User: I want to learn what makes a binder better against this target. These are the two chains I start from.
Target, Ada DNA repair metal-binding domain-containing protein from Alphaproteobacteria (perhaps one domain of it): MLPEADELYASLALRDGRFDGLAFVCVATTGIFCKMTCPARTPLRRNAAFRTTAAECRAAGFRACKRCRPV
Starting binder, a nanobody: EVQLVESGGGLVQPGGSLRLSCAASGFTFSDYAMSWVRQAPGKGLEWVSYIGLEPDGTNYADSVKGRFTISRDNSKNTLYLQMNSLRAEDTASYYCARFSIPTLSPDVWGQGTLVTVSS

A model of the two together, with the target as the first chain:
Amino acid sequence: MLPEADELYASLALRDGRFDGLAFVCVATTGIFCKMTCPARTPLRRNAAFRTTAAECRAAGFRACKRCRPV
Amino acid sequence: EVQLVESGGGLVQPGGSLRLSCAASGFTFSDYAMSWVRQAPGKGLEWVSYIGLEPDGTNYADSVKGRFTISRDNSKNTLYLQMNSLRAEDTASYYCARFSIPTLSPDVWGQGTLVTVSS
Repeated sequence: MLPEADELYASLALRDGRFDGLAFVCVATTGIFCKMTCPARTPLRRNAAFRTTAAECRAAGFRACKRCRPV
Repeated sequence: EVQLVESGGGLVQPGGSLRLSCAASGFTFSDYAMSWVRQAPGKGLEWVSYIGLEPDGTNYADSVKGRFTISRDNSKNTLYLQMNSLRAEDTASYYCARFSIPTLSPDVWGQGTLVTVSS
């Protein structure tokens, strides 16, 4: 399954692609969920949460990012 | 003490409008995303709307999109839900909720305010 959120955040910050297609980041400031490789500015750690499916992100009230088009 | 207090519910005709308010206290309102969640009589909870830390970071359930508008005024520690073109199926208790990012779910709830849409 997914590793701890701190490892996922490090991967997001580096844009290293390790979890692309395996995890999505939900961003509290904007209400958007993104691919782990989204080119947008990295959110603060406390504003980022991670889930394995777009459906989980949508159920929590987040919408798909129009830049990275995670779905 | 962390509190959310909803107001503005009532009886309204189909096609009418109501504006719900949620007064927040006991925490730094501007640091938290917020949601509206509703529960129709005898039904489960249904997420209605989300607003992020930025005022234009808003999302809506398909059932209310285009009719409801979530907003916040951080200077007044208040969350709002403007409800237009109300329908009978919008009848529910409406809850204001503080959103927890680590859990992607509400961690503080208001008491709810009842909206009844009926002829």
Where does the nanobody sit?

Model: On a mostly small, nonpolar patch of the target, edged by arginines. It takes in strand residues C26, G31, A48, A49 and R51, helix residues E56, C57 and A60, and the loops around A28 to T30, R46 to N47 and G61 to R63. From the binder, CDR2 covers the loops: L53 and E54 pair with the target's A28 and T29 through their backbones, while Y50 and N59 reach G31 and G61. In CDR3, F99, I101 and L104 press onto the nonpolar part, and framework W47 rests on G61. Both chains are numbered straight through from their first residue, not by an antibody scheme. The structures are modelled, and every verdict on binding is likewise computed from the predicted interface, not measured.

User: Take G52S first. What does G52 do in the template?

Model: G52 is in the binder's CDR2 and only grazes the target's A28 and T29. The design comes out far behind in the prediction, so the template stays as it is. S52 gets no reliable placement against the target, and the old contacts are too slight to explain so large a drop.

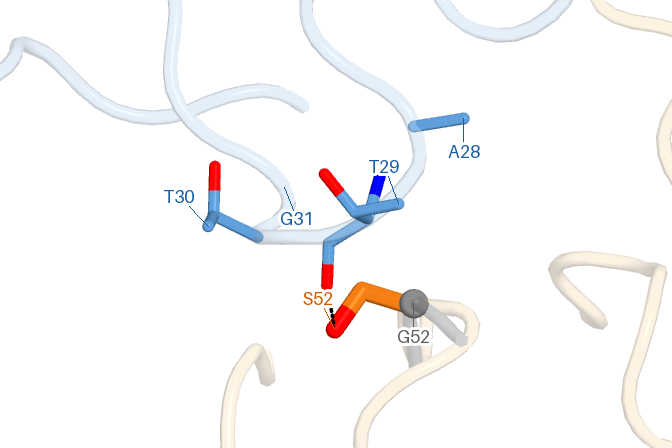
G52S, with the old side chain in gray, the new one in orange and the target's A28, T29, T30 and G31 in blue. Only one of the repeated predictions is pictured each time, with dashes for its possible hydrogen bonds; the text counts only contacts that most of the models share.

User: Next is T58I, at the far end of CDR2.

Model: T58 uses its backbone to hydrogen-bond the target's R63. With isoleucine the design comes out level with the template in the prediction, and the template is kept. I58 is left with only a marginal contact to R63, and N59 no longer packs on G61. The original bond doesn't involve the threonine side chain, which may be why changing that side chain matters little.

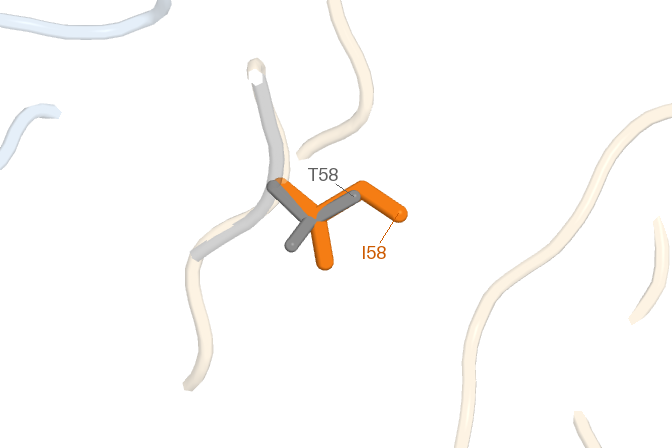
T58I, where no target residue lies close enough to be drawn.

User: What about Y50F? That only removes a hydroxyl.

Model: Y50, in CDR2, hydrogen-bonds the backbone of the target's A28 through its side chain and packs on G31, G61 and F62. The prediction puts this design about even with the template, which is retained. F50 still packs on G31 and F62 but can't make the hydrogen bond, and N59 again loses its packing on G61. Presumably the tyrosine's hydroxyl contributes little here.

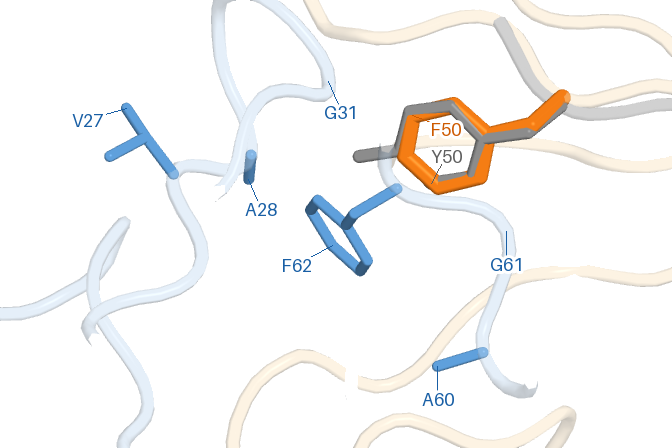
Y50F beside the target's V27, A28, G31, A60, G61 and F62.

User: Now a pair, N59I/L104Y.

Model: N59 is a polar anchor in CDR2: its side chain bonds to the backbones of the target's G31 and G61 and to R63. L104, in CDR3, packs on C26, A49, R51, A60 and F62. In the prediction the double substitution comes out far behind, and neither is adopted. Neither new residue has a dependable contact. Isoleucine can't replace asparagine's hydrogen bonds, which may be part of the problem, but the pair doesn't show which change costs more.

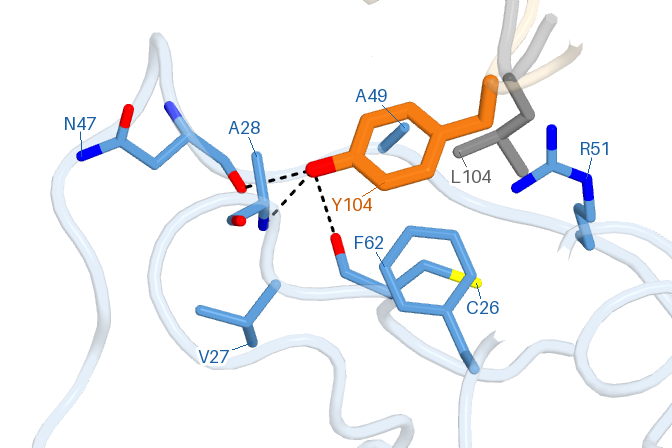
L104Y, from the N59I/L104Y design, near the target's C26, V27, A28, N47, A49, R51 and F62.

User: And Y50R/L104I?

Model: This changes the same CDR3 leucine, together with the CDR2 tyrosine that contacts A28, G31, G61 and F62 on the target. The design falls far behind in the prediction, and the template is unchanged. The model finds no trustworthy position for R50 or I104. Arginine brings a charge to a largely nonpolar spot, a plausible cost, though the leucine change can't be ruled out as the cause.

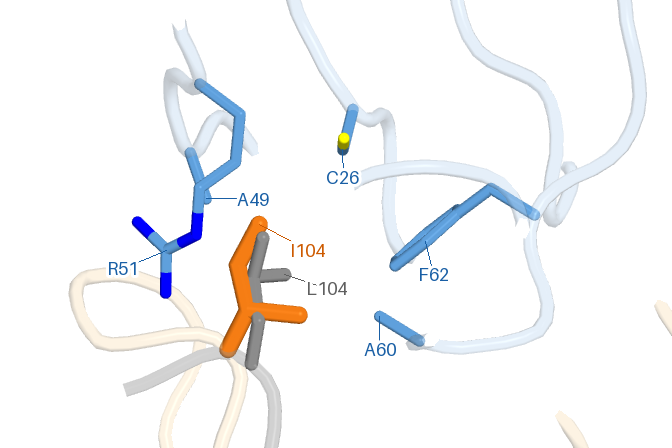
L104I, from the Y50R/L104I design, near the target's C26, A49, R51, A60 and F62.

User: Try Y50Q/E54K, both in CDR2.

Model: Y50 has the contacts already described, and E54 pairs backbone to backbone with the target's T29 while packing on it. This design comes out ahead in the prediction, so Q50 and K54 both enter the template. Q50 now hydrogen-bonds the backbone of the target's A60, K54 keeps both contacts of E54, and L53 gains packing on A28. Glutamine's polar side chain probably suits the exposed backbone there, but the two substitutions aren't tested apart.

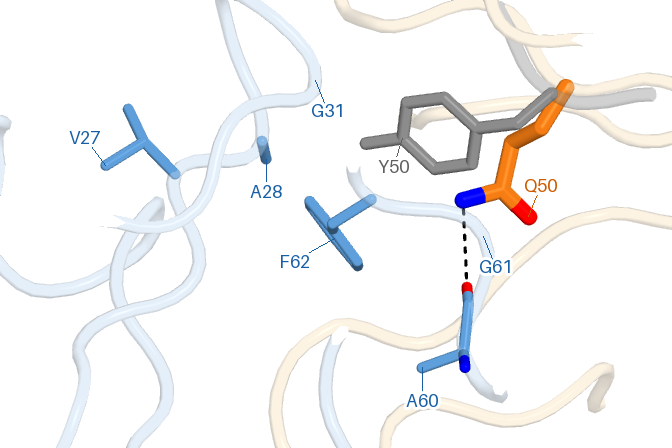
Y50Q, from the Y50Q/E54K design, near the target's V27, A28, G31, A60, G61 and F62.

User: On that new template, F99Y adds a hydroxyl in CDR3.

Model: F99 packs on the target's A60 and F62. The tyrosine design comes out behind in the prediction, and F99 stays. Y99 does gain a hydrogen bond to the backbone of A60 and still packs on F62, but it loses its packing on A60. The likely reading is that a polar group is a poor trade in this nonpolar contact.

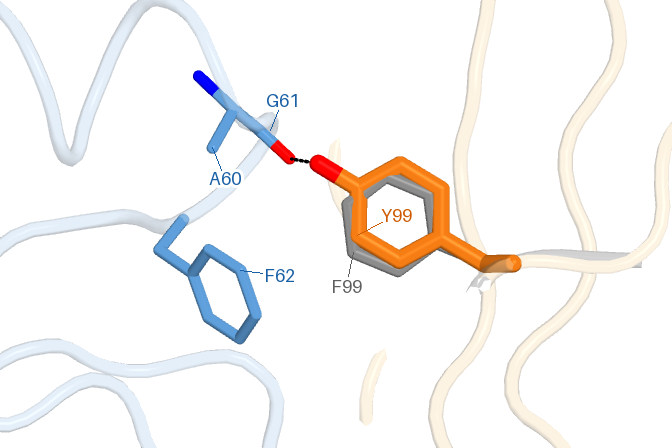
F99Y beside the target's A60, G61 and F62.

User: Then I101V/L104Q, also in CDR3.

Model: In the current template I101 packs on the target's A28 and N47, and L104 still covers C26, A49, R51, A60 and F62. Together the changes come out far behind in the prediction, and both old residues remain. Neither V101 nor Q104 is confidently placed. Glutamine is polar where leucine makes nonpolar contacts, a likely handicap, although valine's share is unknown.

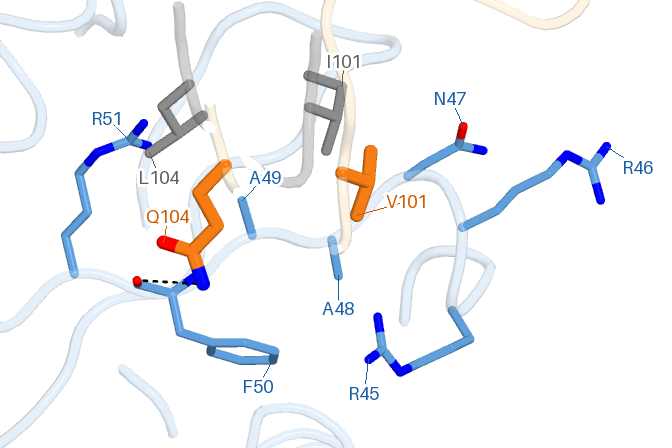
I101V and L104Q near the target's R45, R46, N47, A48, A49, F50 and R51.

User: How does L53Y/L104V do?

Model: L53 pairs through its backbone with the target's A28 and T29 and packs on both, while L104 holds its CDR3 contacts. The prediction places this design far behind, so the template doesn't move. Both new side chains lack a convincing pose. Valine is smaller than leucine and may fill the space at 104 less well, but L53Y could matter just as much.

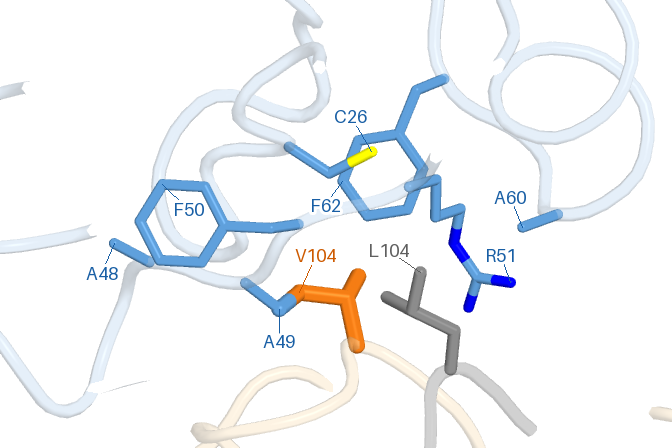
L104V, from the L53Y/L104V design, near the target's C26, A48, A49, F50, R51, A60 and F62.

User: Back to position 99, this time with F99M.

Model: The old residue is the same phenylalanine on the target's A60 and F62. Methionine comes out far behind in the prediction, and F99 is kept. M99 has no dependable contact. Since methionine is nonpolar too, the loss suggests that the aromatic ring itself matters here.

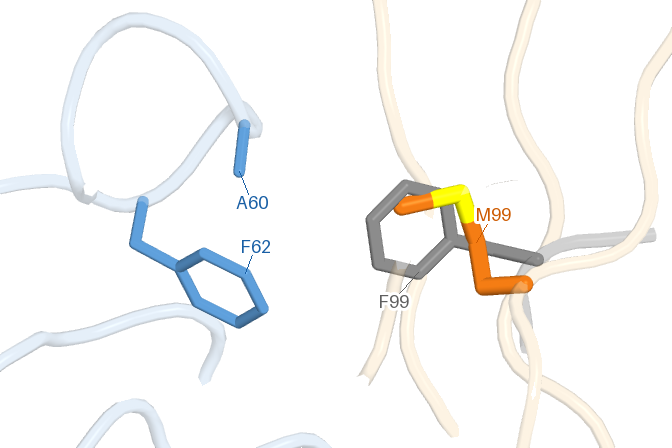
F99M beside the target's A60 and F62.

User: Consider P102E/T103D, which puts two acids near an arginine.

Model: P102 makes only slight contact with the target's R51, and T103 hydrogen-bonds R51 through its backbone. The design comes out far behind in the prediction, and neither acid is carried forward. No reliable contact appears for E102 or D103. Opposite charges might be expected to help beside R51, so the contacts leave this result unexplained.

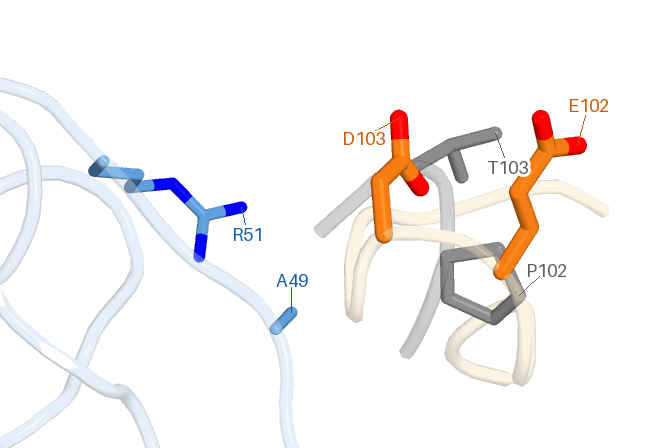
P102E and T103D near the target's A49 and R51.

User: L53I/L104Y next.

Model: L53 contributes its backbone pairing and packing at the target's A28 and T29, and L104 its broad nonpolar contact. Once more the pair comes out far behind in the prediction, leaving the template intact. I53 and Y104 both lack a believable placement. Tyrosine at 104 has now been in two failing pairs, so its polar hydroxyl is a suspect, but not yet an isolated one.

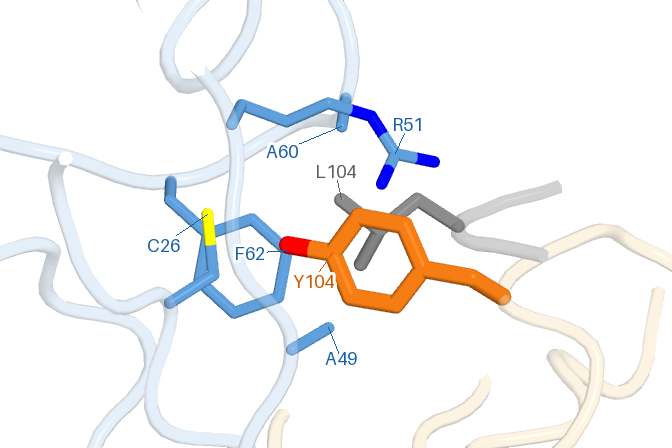
L104Y, from the L53I/L104Y design, laid onto the earlier design's pose near the target's C26, A49, R51, A60 and F62.

User: What about K54Q/L104F?

Model: K54 pairs with the target's T29 through its backbone and packs on it; L104 touches C26, A49, R51, A60 and F62. This design comes out far ahead in the prediction, and Q54 and F104 join the template. Q54 keeps the contacts of K54, and F104 packs on the same five residues as leucine. I101 gains packing on A49, while T103 loses its backbone bond to R51. Phenylalanine's larger nonpolar surface may fill the site better, though K54Q comes with it and can't be excluded.

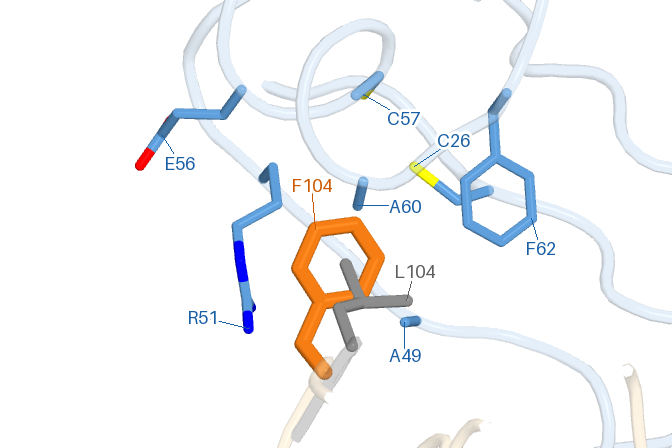
L104F, from the K54Q/L104F design, near the target's C26, A49, R51, E56, C57, A60 and F62.

User: From there, L53M/F104Y?

Model: L53 still sits on the target's A28 and T29, and F104 fills the nonpolar site. The design drops far behind in the prediction, so L53 and F104 stay. Neither M53 nor Y104 settles into a credible contact. The added hydroxyl at 104 is again a candidate cause, with L53M confounding it.

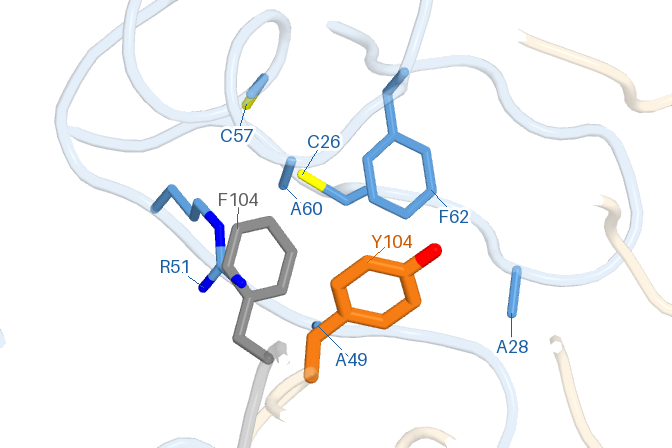
F104Y, from the L53M/F104Y design, near the target's C26, A28, A49, R51, C57, A60 and F62.

User: D56Y/G57R moves to the edge of CDR2.

Model: D56 has no steady contact with the target, and G57 only skims T30 and R63. Even so, the design comes out far behind in the prediction, and the template keeps both residues. Y56 and R57 have no secure placement. R57 would bring a positive charge near the target's own R63, which may repel it, but D56Y isn't tested separately.

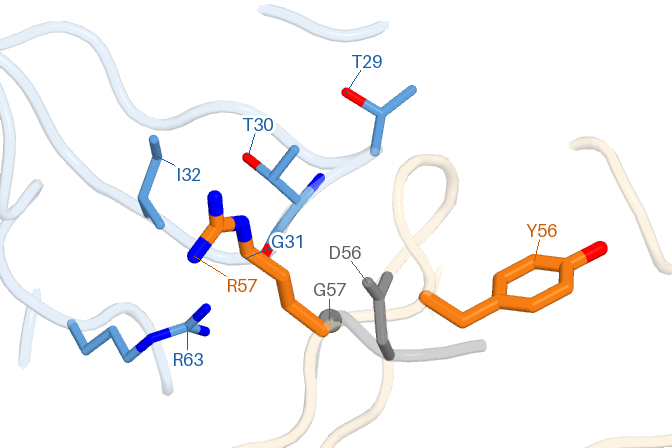
D56Y and G57R laid onto the earlier design's pose near the target's T29, T30, G31, I32 and R63.

User: Can F104Y be judged alone?

Model: Yes, this design changes nothing else. F104 packs on the target's C26, A49, R51, A60 and F62. The single substitution comes out far behind in the prediction, and F104 remains. Y104 has no reliable pose. As the two side chains differ only by a hydroxyl, this points to that polar group as unwelcome at the site.

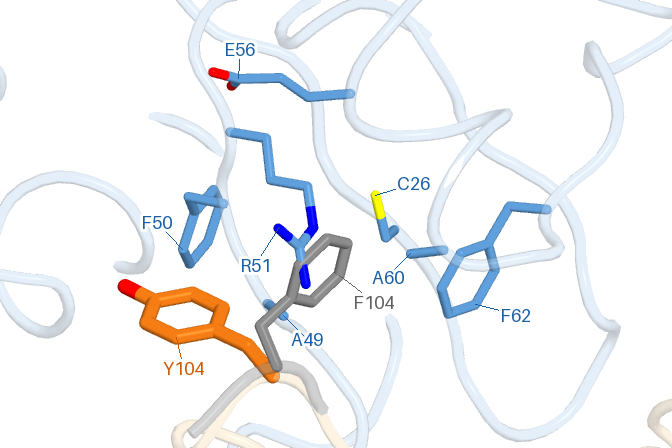
F104Y near the target's C26, A49, F50, R51, E56, A60 and F62.

User: And Q50V/F104D?

Model: Q50 hydrogen-bonds the backbone of the target's A60, and F104 makes the central nonpolar contact. The double substitution comes out far behind in the prediction, and neither half is taken up. V50 and D104 are both without a dependable position. Aspartate puts a charge where an aromatic ring packs, a probable penalty, while valine also gives up Q50's hydrogen bond.

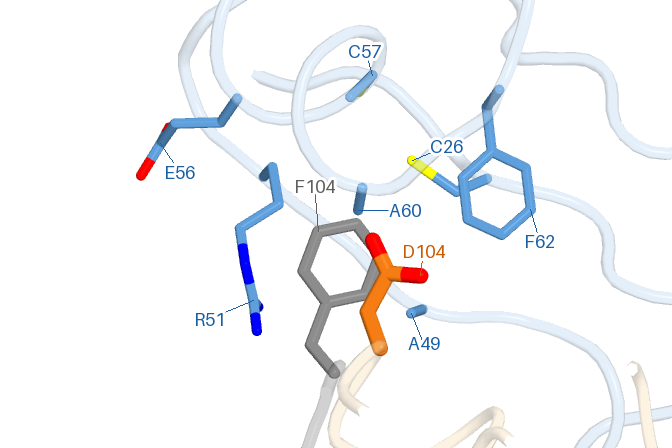
F104D, from the Q50V/F104D design, laid onto the earlier design's pose near the target's C26, A49, R51, E56, C57, A60 and F62.

User: Now G52S again, on a template that has Q50, Q54 and F104.

Model: G52 still only brushes the target's A28 and T29. This time the design comes out ahead in the prediction, and S52 enters the template. Its side chain hydrogen-bonds the backbone of T29 and packs on T30. In exchange, L53 loses its backbone bond to T29, and N59 loses its bonds to G31 and R63. The new polar contact may outweigh those losses, but why serine fails in the starting design and works here isn't clear from the contacts.

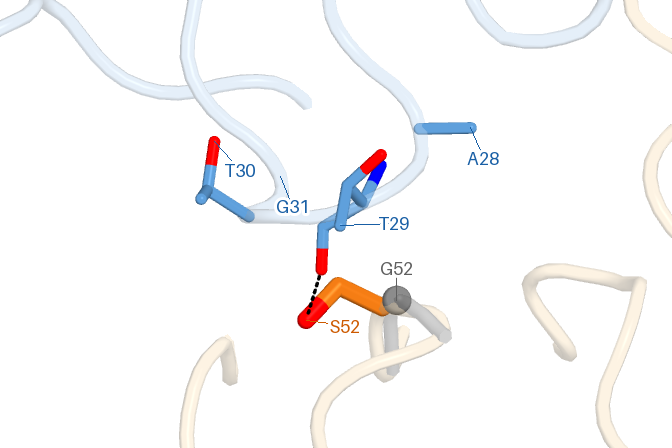
G52S near the target's A28, T29, T30 and G31.

User: Which design is best overall, and how does it compare with the start?

Model: It is this last one, carrying Y50Q, G52S, E54Q and L104F, and it comes out far ahead of the starting design in the prediction.
Final binder: EVQLVESGGGLVQPGGSLRLSCAASGFTFSDYAMSWVRQAPGKGLEWVSQISLQPDGTNYADSVKGRFTISRDNSKNTLYLQMNSLRAEDTASYYCARFSIPTFSPDVWGQGTLVTVSS

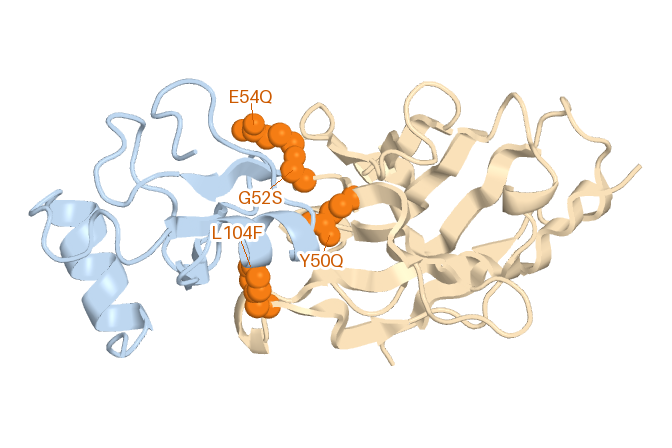
The whole final complex, with the target in pale blue, the binder in pale orange and the side chains that differ from the start as orange spheres.

User: So what does this target want from a binder?

Model: The predictions favor a nonpolar, aromatic CDR3 core with a polar CDR2 around it. Position 104 is central: phenylalanine is in the best design and leucine is workable, while tyrosine fails even alone. Isoleucine, valine, glutamine and aspartate also fail there, but always alongside another change. Position 99 favors phenylalanine on the target's A60 and F62; tyrosine is worse and methionine much worse. I101 adds nonpolar packing, and its only replacement, valine, is tested in a pair.

In CDR2, position 50 accepts tyrosine or phenylalanine, and glutamine is in the designs that advance. Arginine and valine there appear only in failing pairs. Position 54 holds T29 through its backbone and tolerates glutamate, lysine or glutamine. Serine at 52 helps only in the later template, so its value depends on its surroundings. L53 and N59 are best left alone, since every change to them sits in a failing pair, whereas T58 tolerates isoleucine.

What to avoid most clearly is a hydroxyl at 104 or 99. Charge at 104, acids at 102 and 103, and bulk at 56 and 57 also look risky, though those come from paired changes and remain less certain.